# A nanobody against a Pseudomonas tail fiber assembly protein

The starting design was a nanobody that sat across a largely helical face of a Caudovirales tail fiber assembly protein from Pseudomonas. Every structure and outcome here was computed, and none was tested experimentally.

Target: MKYFARLEGGYVVERLDVDELPPFHESLRWVECEEDVQVGWYQSDASAPLVAPVISLSERGAAERQWRDIEISRVRWLCERHRDEVDLGLATTLSVEQFRELLIHVQALRDWPQSQVFPASEQRPVAPSWLAGAAQ

Starting nanobody: QVQLQESGGGLVQAGGSLRLSCAASGSVTSILLMGWYRQAPGKQRELVAHSFTGEDPYYADSVKGRFTISRDNAKNTVYLQMNSLKPEDTAVYYCNAAIQVAPGRYTEYWGQGTQVTVSS

Numbering runs sequentially along each chain. The binder's CDR1, CDR2 and nearby framework covered target Val96, Glu97, Arg100, Leu103 and Ile104, with a salt bridge to Arg83. CDR3 ran from target Arg100 past Asp111 to Ser115.

## Around target Arg100 and Asp111

Our first mutant changed leucine 33 to glutamine and proline 103 to leucine, and likely tied with the start on predicted binding. Binder Gln33 hydrogen-bonded to target Arg100, where leucine had packed. The binder's new Leu103 added a backbone hydrogen bond to target Ser115, but its Gln100 lost one to Asp111. Neither mutation was kept.

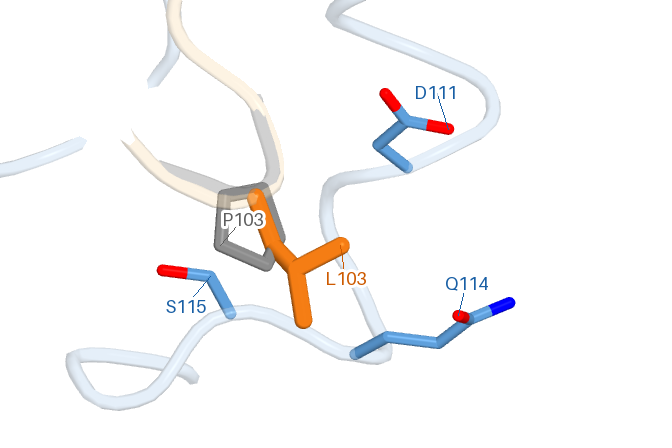
Proline 103 to leucine near target Asp111, Gln114 and Ser115, with the old side chain gray, the new one orange and target residues blue. These views use one predicted model apiece and draw its polar contacts as dashes; the text follows the consensus of the predictions, so the two can differ.

The glutamate 108 to phenylalanine mutant looked like a far worse binder in the prediction. No reliable pose emerged, plausibly because an aromatic ring could not replace the salt bridge to target Arg100.

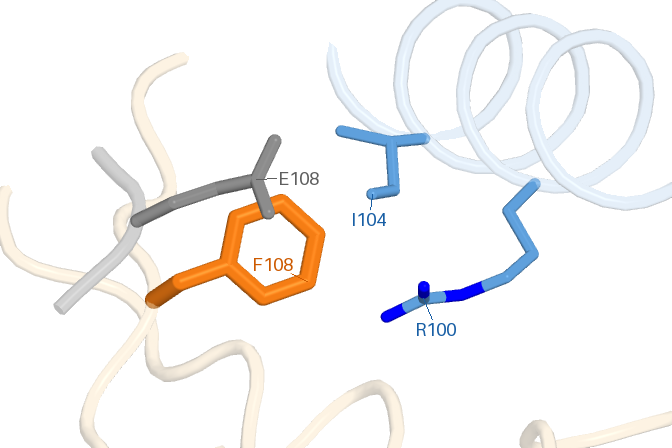
Glutamate 108 to phenylalanine near target Arg100 and Ile104.

Next came leucine 33 to glutamine with glutamine 100 to arginine, and predicted affinity improved. Binder Gln33 both packed against and hydrogen-bonded to target Arg100, although Asn96 lost its bond there. The binder's own Arg100 replaced a hydrogen bond to target Asp111 with a salt bridge, and also bonded to Gln114. This became the best design so far.

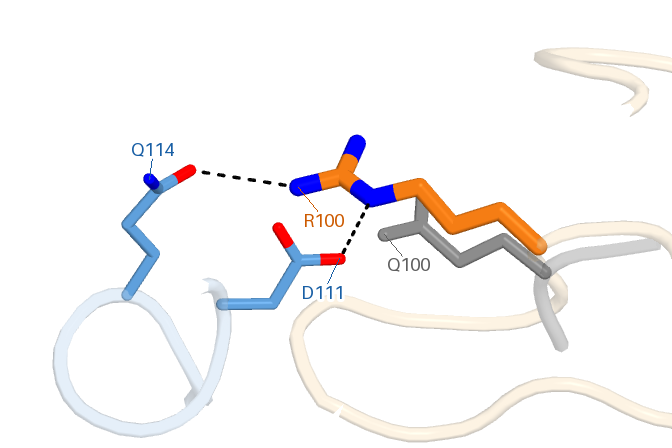
Glutamine 100 to arginine near target Asp111 and Gln114.

## CDR3 and its neighbors

With leucine 32 to isoleucine and glycine 104 to histidine, the binder was expected to fall far short of the best design so far. Binder Ile32 lost target Ile104. Where glycine had only grazed the target, His104 packed against Trp112, Ser115 and Pro125 and made new hydrogen bonds, while binder Tyr106 stopped packing on Asp111. Perhaps the added bulk disturbed the loop.

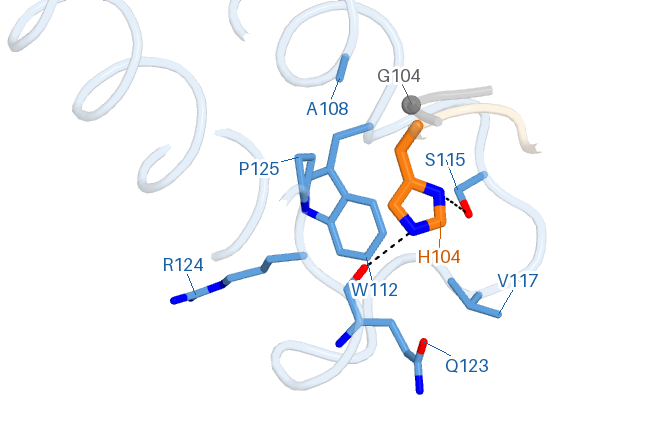
Glycine 104 to histidine near target Trp112, Ser115, Gln123 and Pro125.

Against the best design so far, tyrosine 106 to valine likely lost heavily on predicted binding. The tyrosine had lain along target Ile104, Gln107, Ala108 and Asp111, hydrogen-bonding to the last. Valine, short and without a hydroxyl, reached only Ile104.

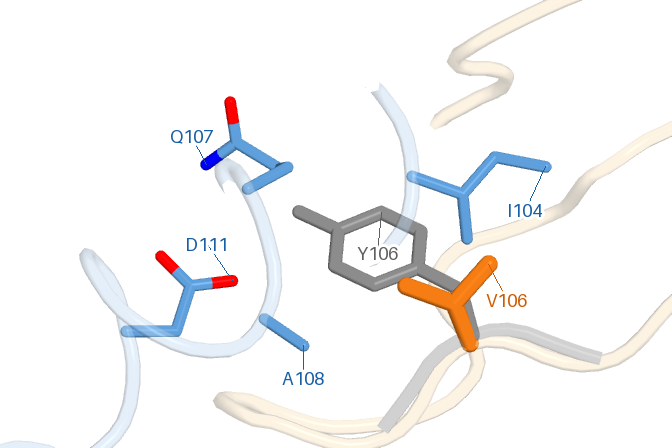
Tyrosine 106 to valine near target Ile104, Gln107, Ala108 and Asp111.

The mutant combining glutamate 55 to lysine with proline 103 to serine looked much weaker in the model. Binder Lys55 put a positive charge beside target Arg83, where a salt bridge had been. Ser103 made backbone hydrogen bonds with target Ser115 and Gln116, but the pose shifted. Repulsion was a plausible cause, though it was not isolated.

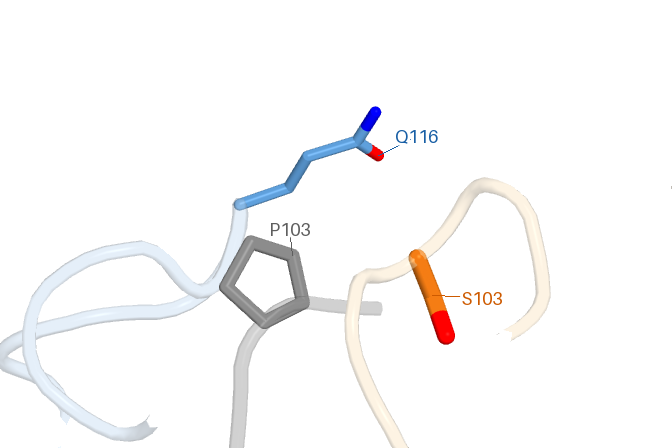
Proline 103 to serine near target Gln116, with the old binder laid onto the new pose.

For tyrosine 58 to arginine with arginine 100 to histidine, predicted affinity dropped sharply. Binder Arg58 traded packing on target Val96 for Phe99 and brought another positive charge near Arg83. Binder His100 barely reached target Asp111, losing the salt bridge and the bond to Gln114. Either mutation could have hurt.

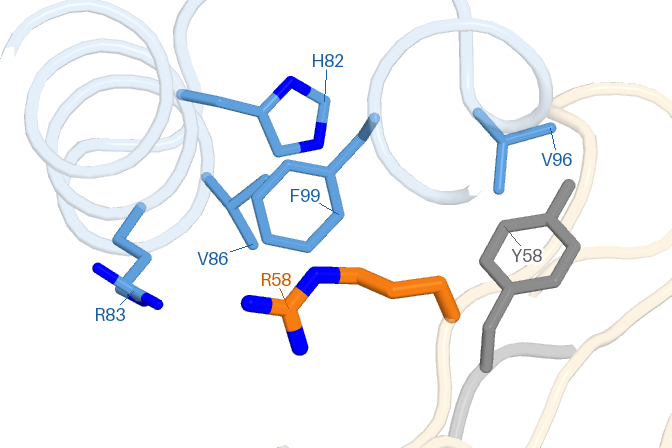
Tyrosine 58 to arginine near target Arg83, Val96 and Phe99.

## Around target Ile104

Carrying alanine 98 to phenylalanine, the binder was expected to underperform by a wide margin. The ring kept alanine's contact with target Ile104 and added Arg100, but binder His50 and Tyr106 lost their packing on that pair. It probably crowded out its neighbors.

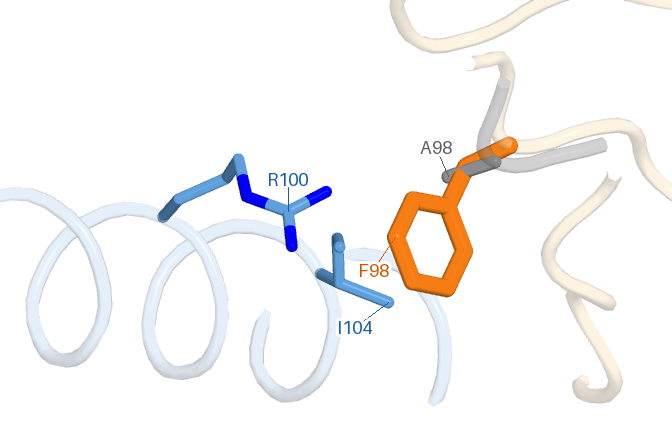
Alanine 98 to phenylalanine near target Arg100 and Ile104.

Leucine 32 to asparagine with alanine 98 to proline likely lost by a long way on predicted binding. Both binder positions had touched target Ile104, and the model now found no dependable pose. A polar group on a hydrophobic patch or proline's backbone constraint could each have been responsible.

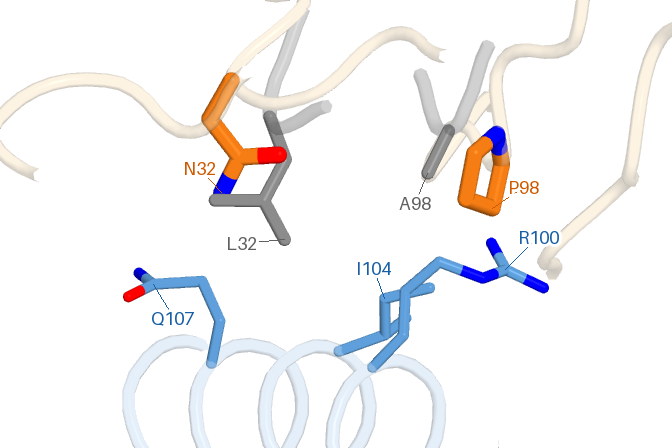
Leucine 32 to asparagine and alanine 98 to proline near target Arg100, Ile104 and Gln107, with the mutant laid onto the earlier pose.

The mutant with leucine 32 to valine and tyrosine 58 to serine looked neither better nor worse in the prediction, and was not kept. Binder Val32 let go of target Ile104 and Gln107, and Ser58 only brushed Val96. New packing from binder Leu47 and Phe52 may have compensated.

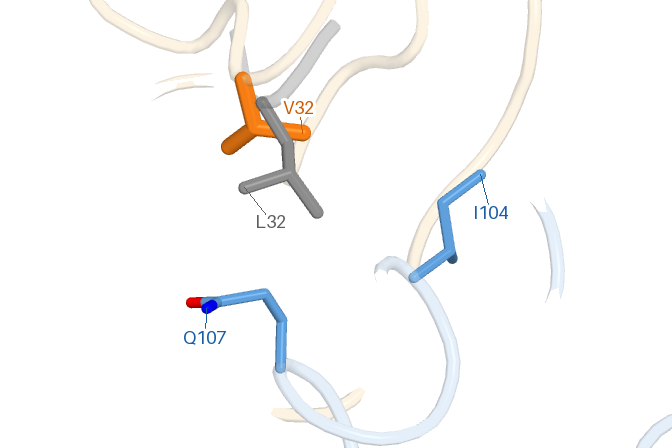
Leucine 32 to valine near target Ile104 and Gln107.

## The CDR3 turn and CDR2

We then saw tyrosine 58 to phenylalanine with glycine 104 to tyrosine, and predicted affinity fell steeply. There was no trustworthy pose. Since binder position 58 had tolerated serine, suspicion fell on the ring replacing glycine beside target Trp112.

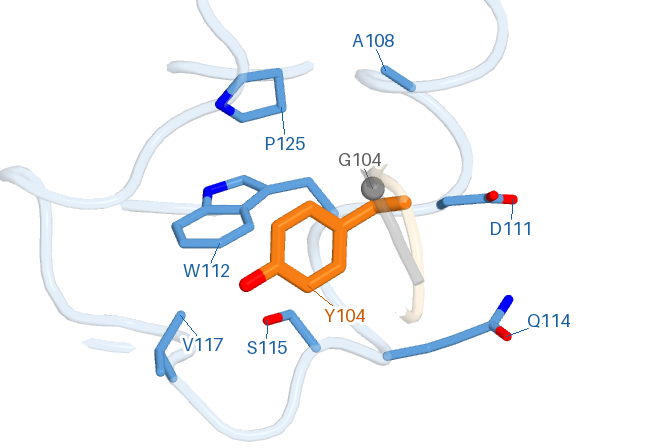
Glycine 104 to tyrosine near target Asp111, Trp112 and Pro125, with the mutant laid onto the earlier pose.

With arginine 100 to tyrosine and glycine 104 to arginine, the binder was expected to trail far behind. Again no pose was convincing. The pair removed the charge facing target Asp111 and put a long side chain in the turn, and their effects could not be separated.

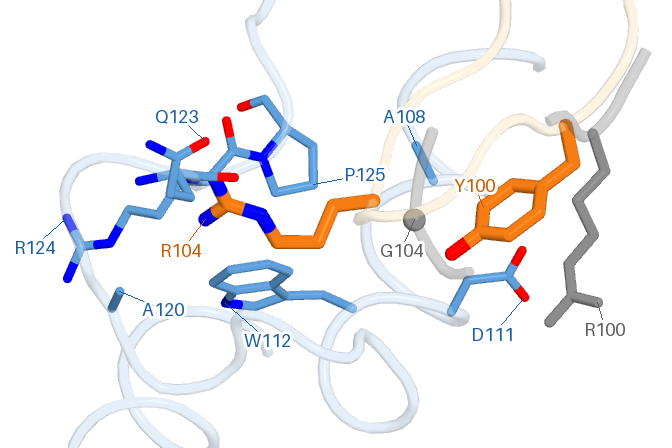
Glycine 104 to arginine and arginine 100 to tyrosine near target Asp111, Trp112 and Gln123, with the mutant laid onto the earlier pose.

Against the best design so far, tyrosine 58 to valine with glycine 104 to asparagine likely lost badly on predicted binding, also without a settled pose. Every replacement of binder Gly104 had fared poorly, suggesting that the turn needed glycine's size or flexibility, although each came with another mutation.

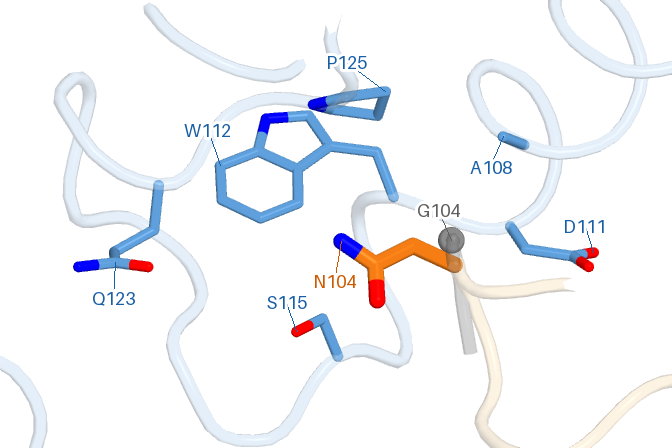
Glycine 104 to asparagine near target Asp111, Trp112 and Ser115.

The arginine 100 to glutamine mutant looked like a worse binder in the model. The restored glutamine only skimmed target Ala108, losing the bonds to Asp111 and Gln114. This reversal isolated the binder's arginine as a contributor to the earlier gain.

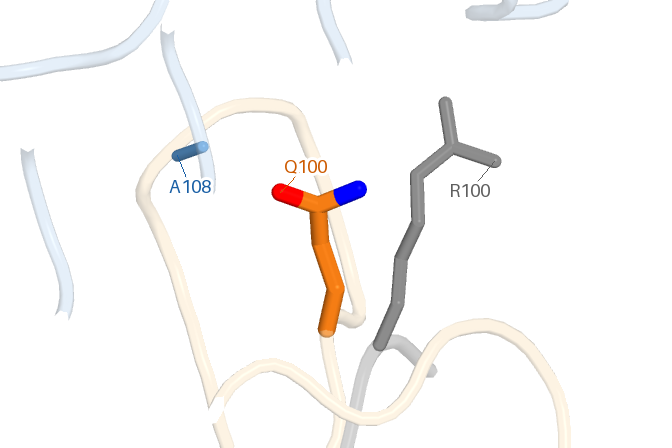
Arginine 100 to glutamine near target Ala108, with the old binder laid onto the new pose.

For phenylalanine 52 to methionine, predicted affinity held about level. Methionine kept target Leu103 but lost Ile104, so a flexible hydrophobic side chain apparently sufficed. The phenylalanine stayed.

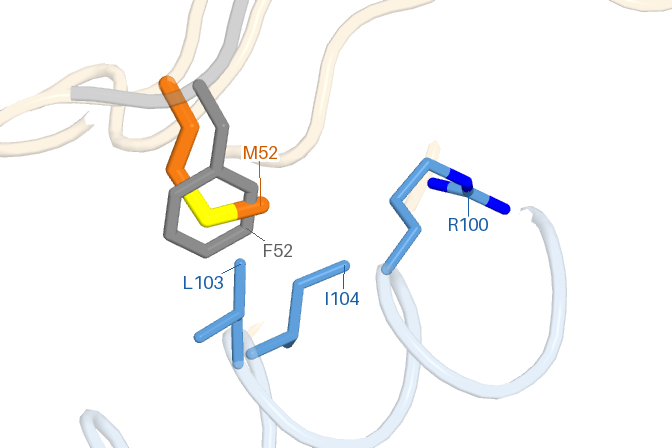
Phenylalanine 52 to methionine near target Arg100, Leu103 and Ile104.

## From target Arg100 to the loops

With glutamate 108 to aspartate, the binder was expected to outbind the best design so far, and this mutation was carried forward. The shorter acid kept the salt bridge to target Arg100, while binder Asn96 regained its hydrogen bond to that arginine and Tyr37 lost one. The contacts did not clearly explain the gain.

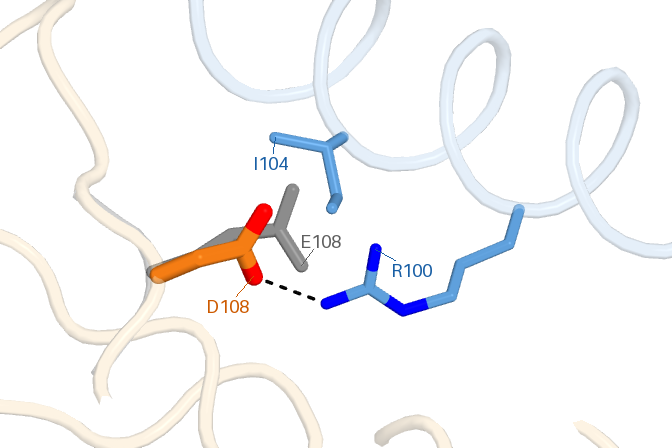
Glutamate 108 to aspartate near target Arg100 and Ile104.

Alanine 102 to arginine with proline 103 to leucine likely won on predicted binding, giving a new best design so far. Alanine had made no lasting contact, whereas binder Arg102 packed on target Val117 and hydrogen-bonded to Gln123's side chain and backbone. Binder Leu103 added packing on target Asp111 and a backbone bond to Ser115. These gains apparently outweighed the loss of binder Arg100's salt bridge, though neither mutation could take sole credit.

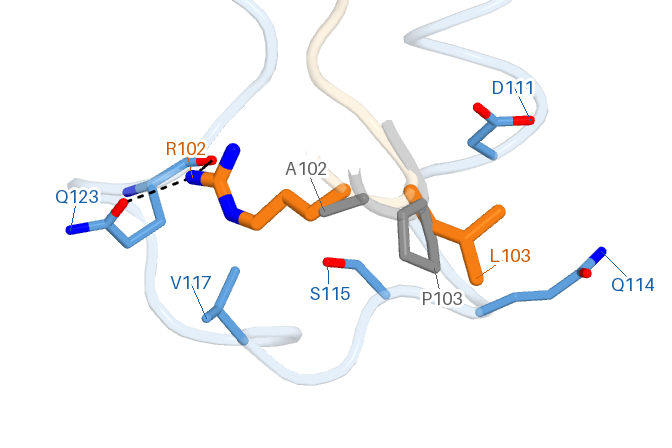
Proline 103 to leucine and alanine 102 to arginine near target Asp111, Gln114, Ser115, Val117 and Gln123.

The leucine 103 to glycine mutant looked far weaker in the prediction. Glycine hardly met target Ser115 and Gln116, and binder Arg102 lost its side-chain contacts with Val117 and Gln123, even as the Asp111 salt bridge returned. The leucine may have braced the loop as well as packing.

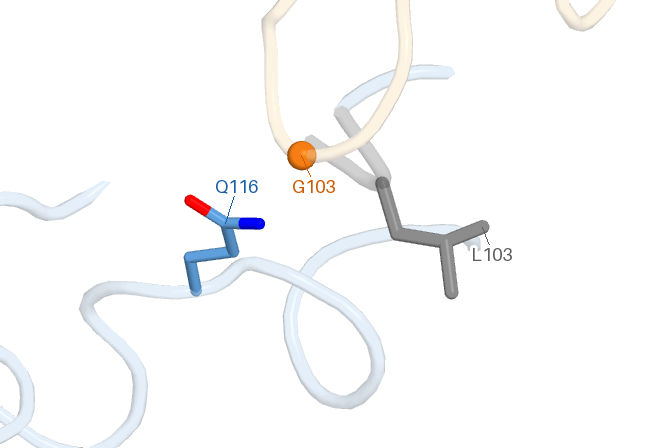
Leucine 103 to glycine near target Gln116, with the old binder laid onto the new pose.

## What this target wants

The best design overall carried binder Gln33, Arg100, Arg102, Leu103 and Asp108. It had a confidently modelled interface and was predicted to bind far better than the start.

Final nanobody: QVQLQESGGGLVQAGGSLRLSCAASGSVTSILQMGWYRQAPGKQRELVAHSFTGEDPYYADSVKGRFTISRDNAKNTVYLQMNSLKPEDTAVYYCNAAIRVRLGRYTDYWGQGTQVTVSS

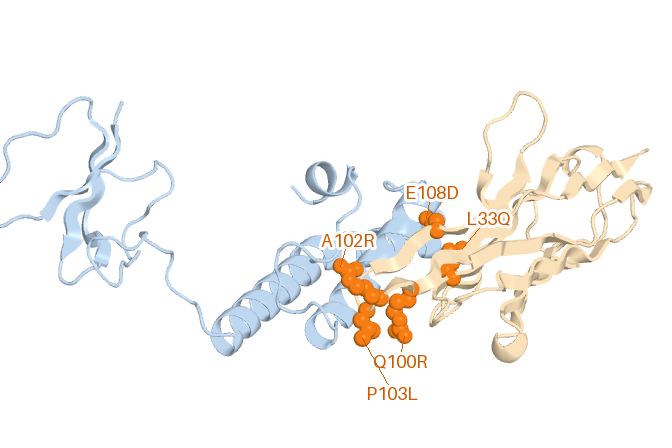
The final complex, with the target pale blue, the binder pale orange and side chains that differ from the start as orange spheres.

Along the helices, the predictions favored an acid at binder position 108, preferably aspartate, against target Arg100, with Gln33 alongside. They favored binder Glu55 opposite target Arg83, a small residue at 98, and Tyr106 spanning target Ile104 to Asp111. Binder position 52 accepted either hydrophobic residue tried, and 32 and 58 tolerated shrinking together.

Toward the target's loops, they favored binder Arg102 reaching Val117 and Gln123, Leu103 against Gln114 and Ser115, and glycine at 104. Arginine at binder position 100 helped when introduced, although its salt bridge was absent from the final model.

The predictions argued against positive charge near target Arg83, rings at binder positions 98 or 108, and trimming binder Leu103 or Tyr106. Side chains at binder position 104 were also suspect, even when they made new contacts.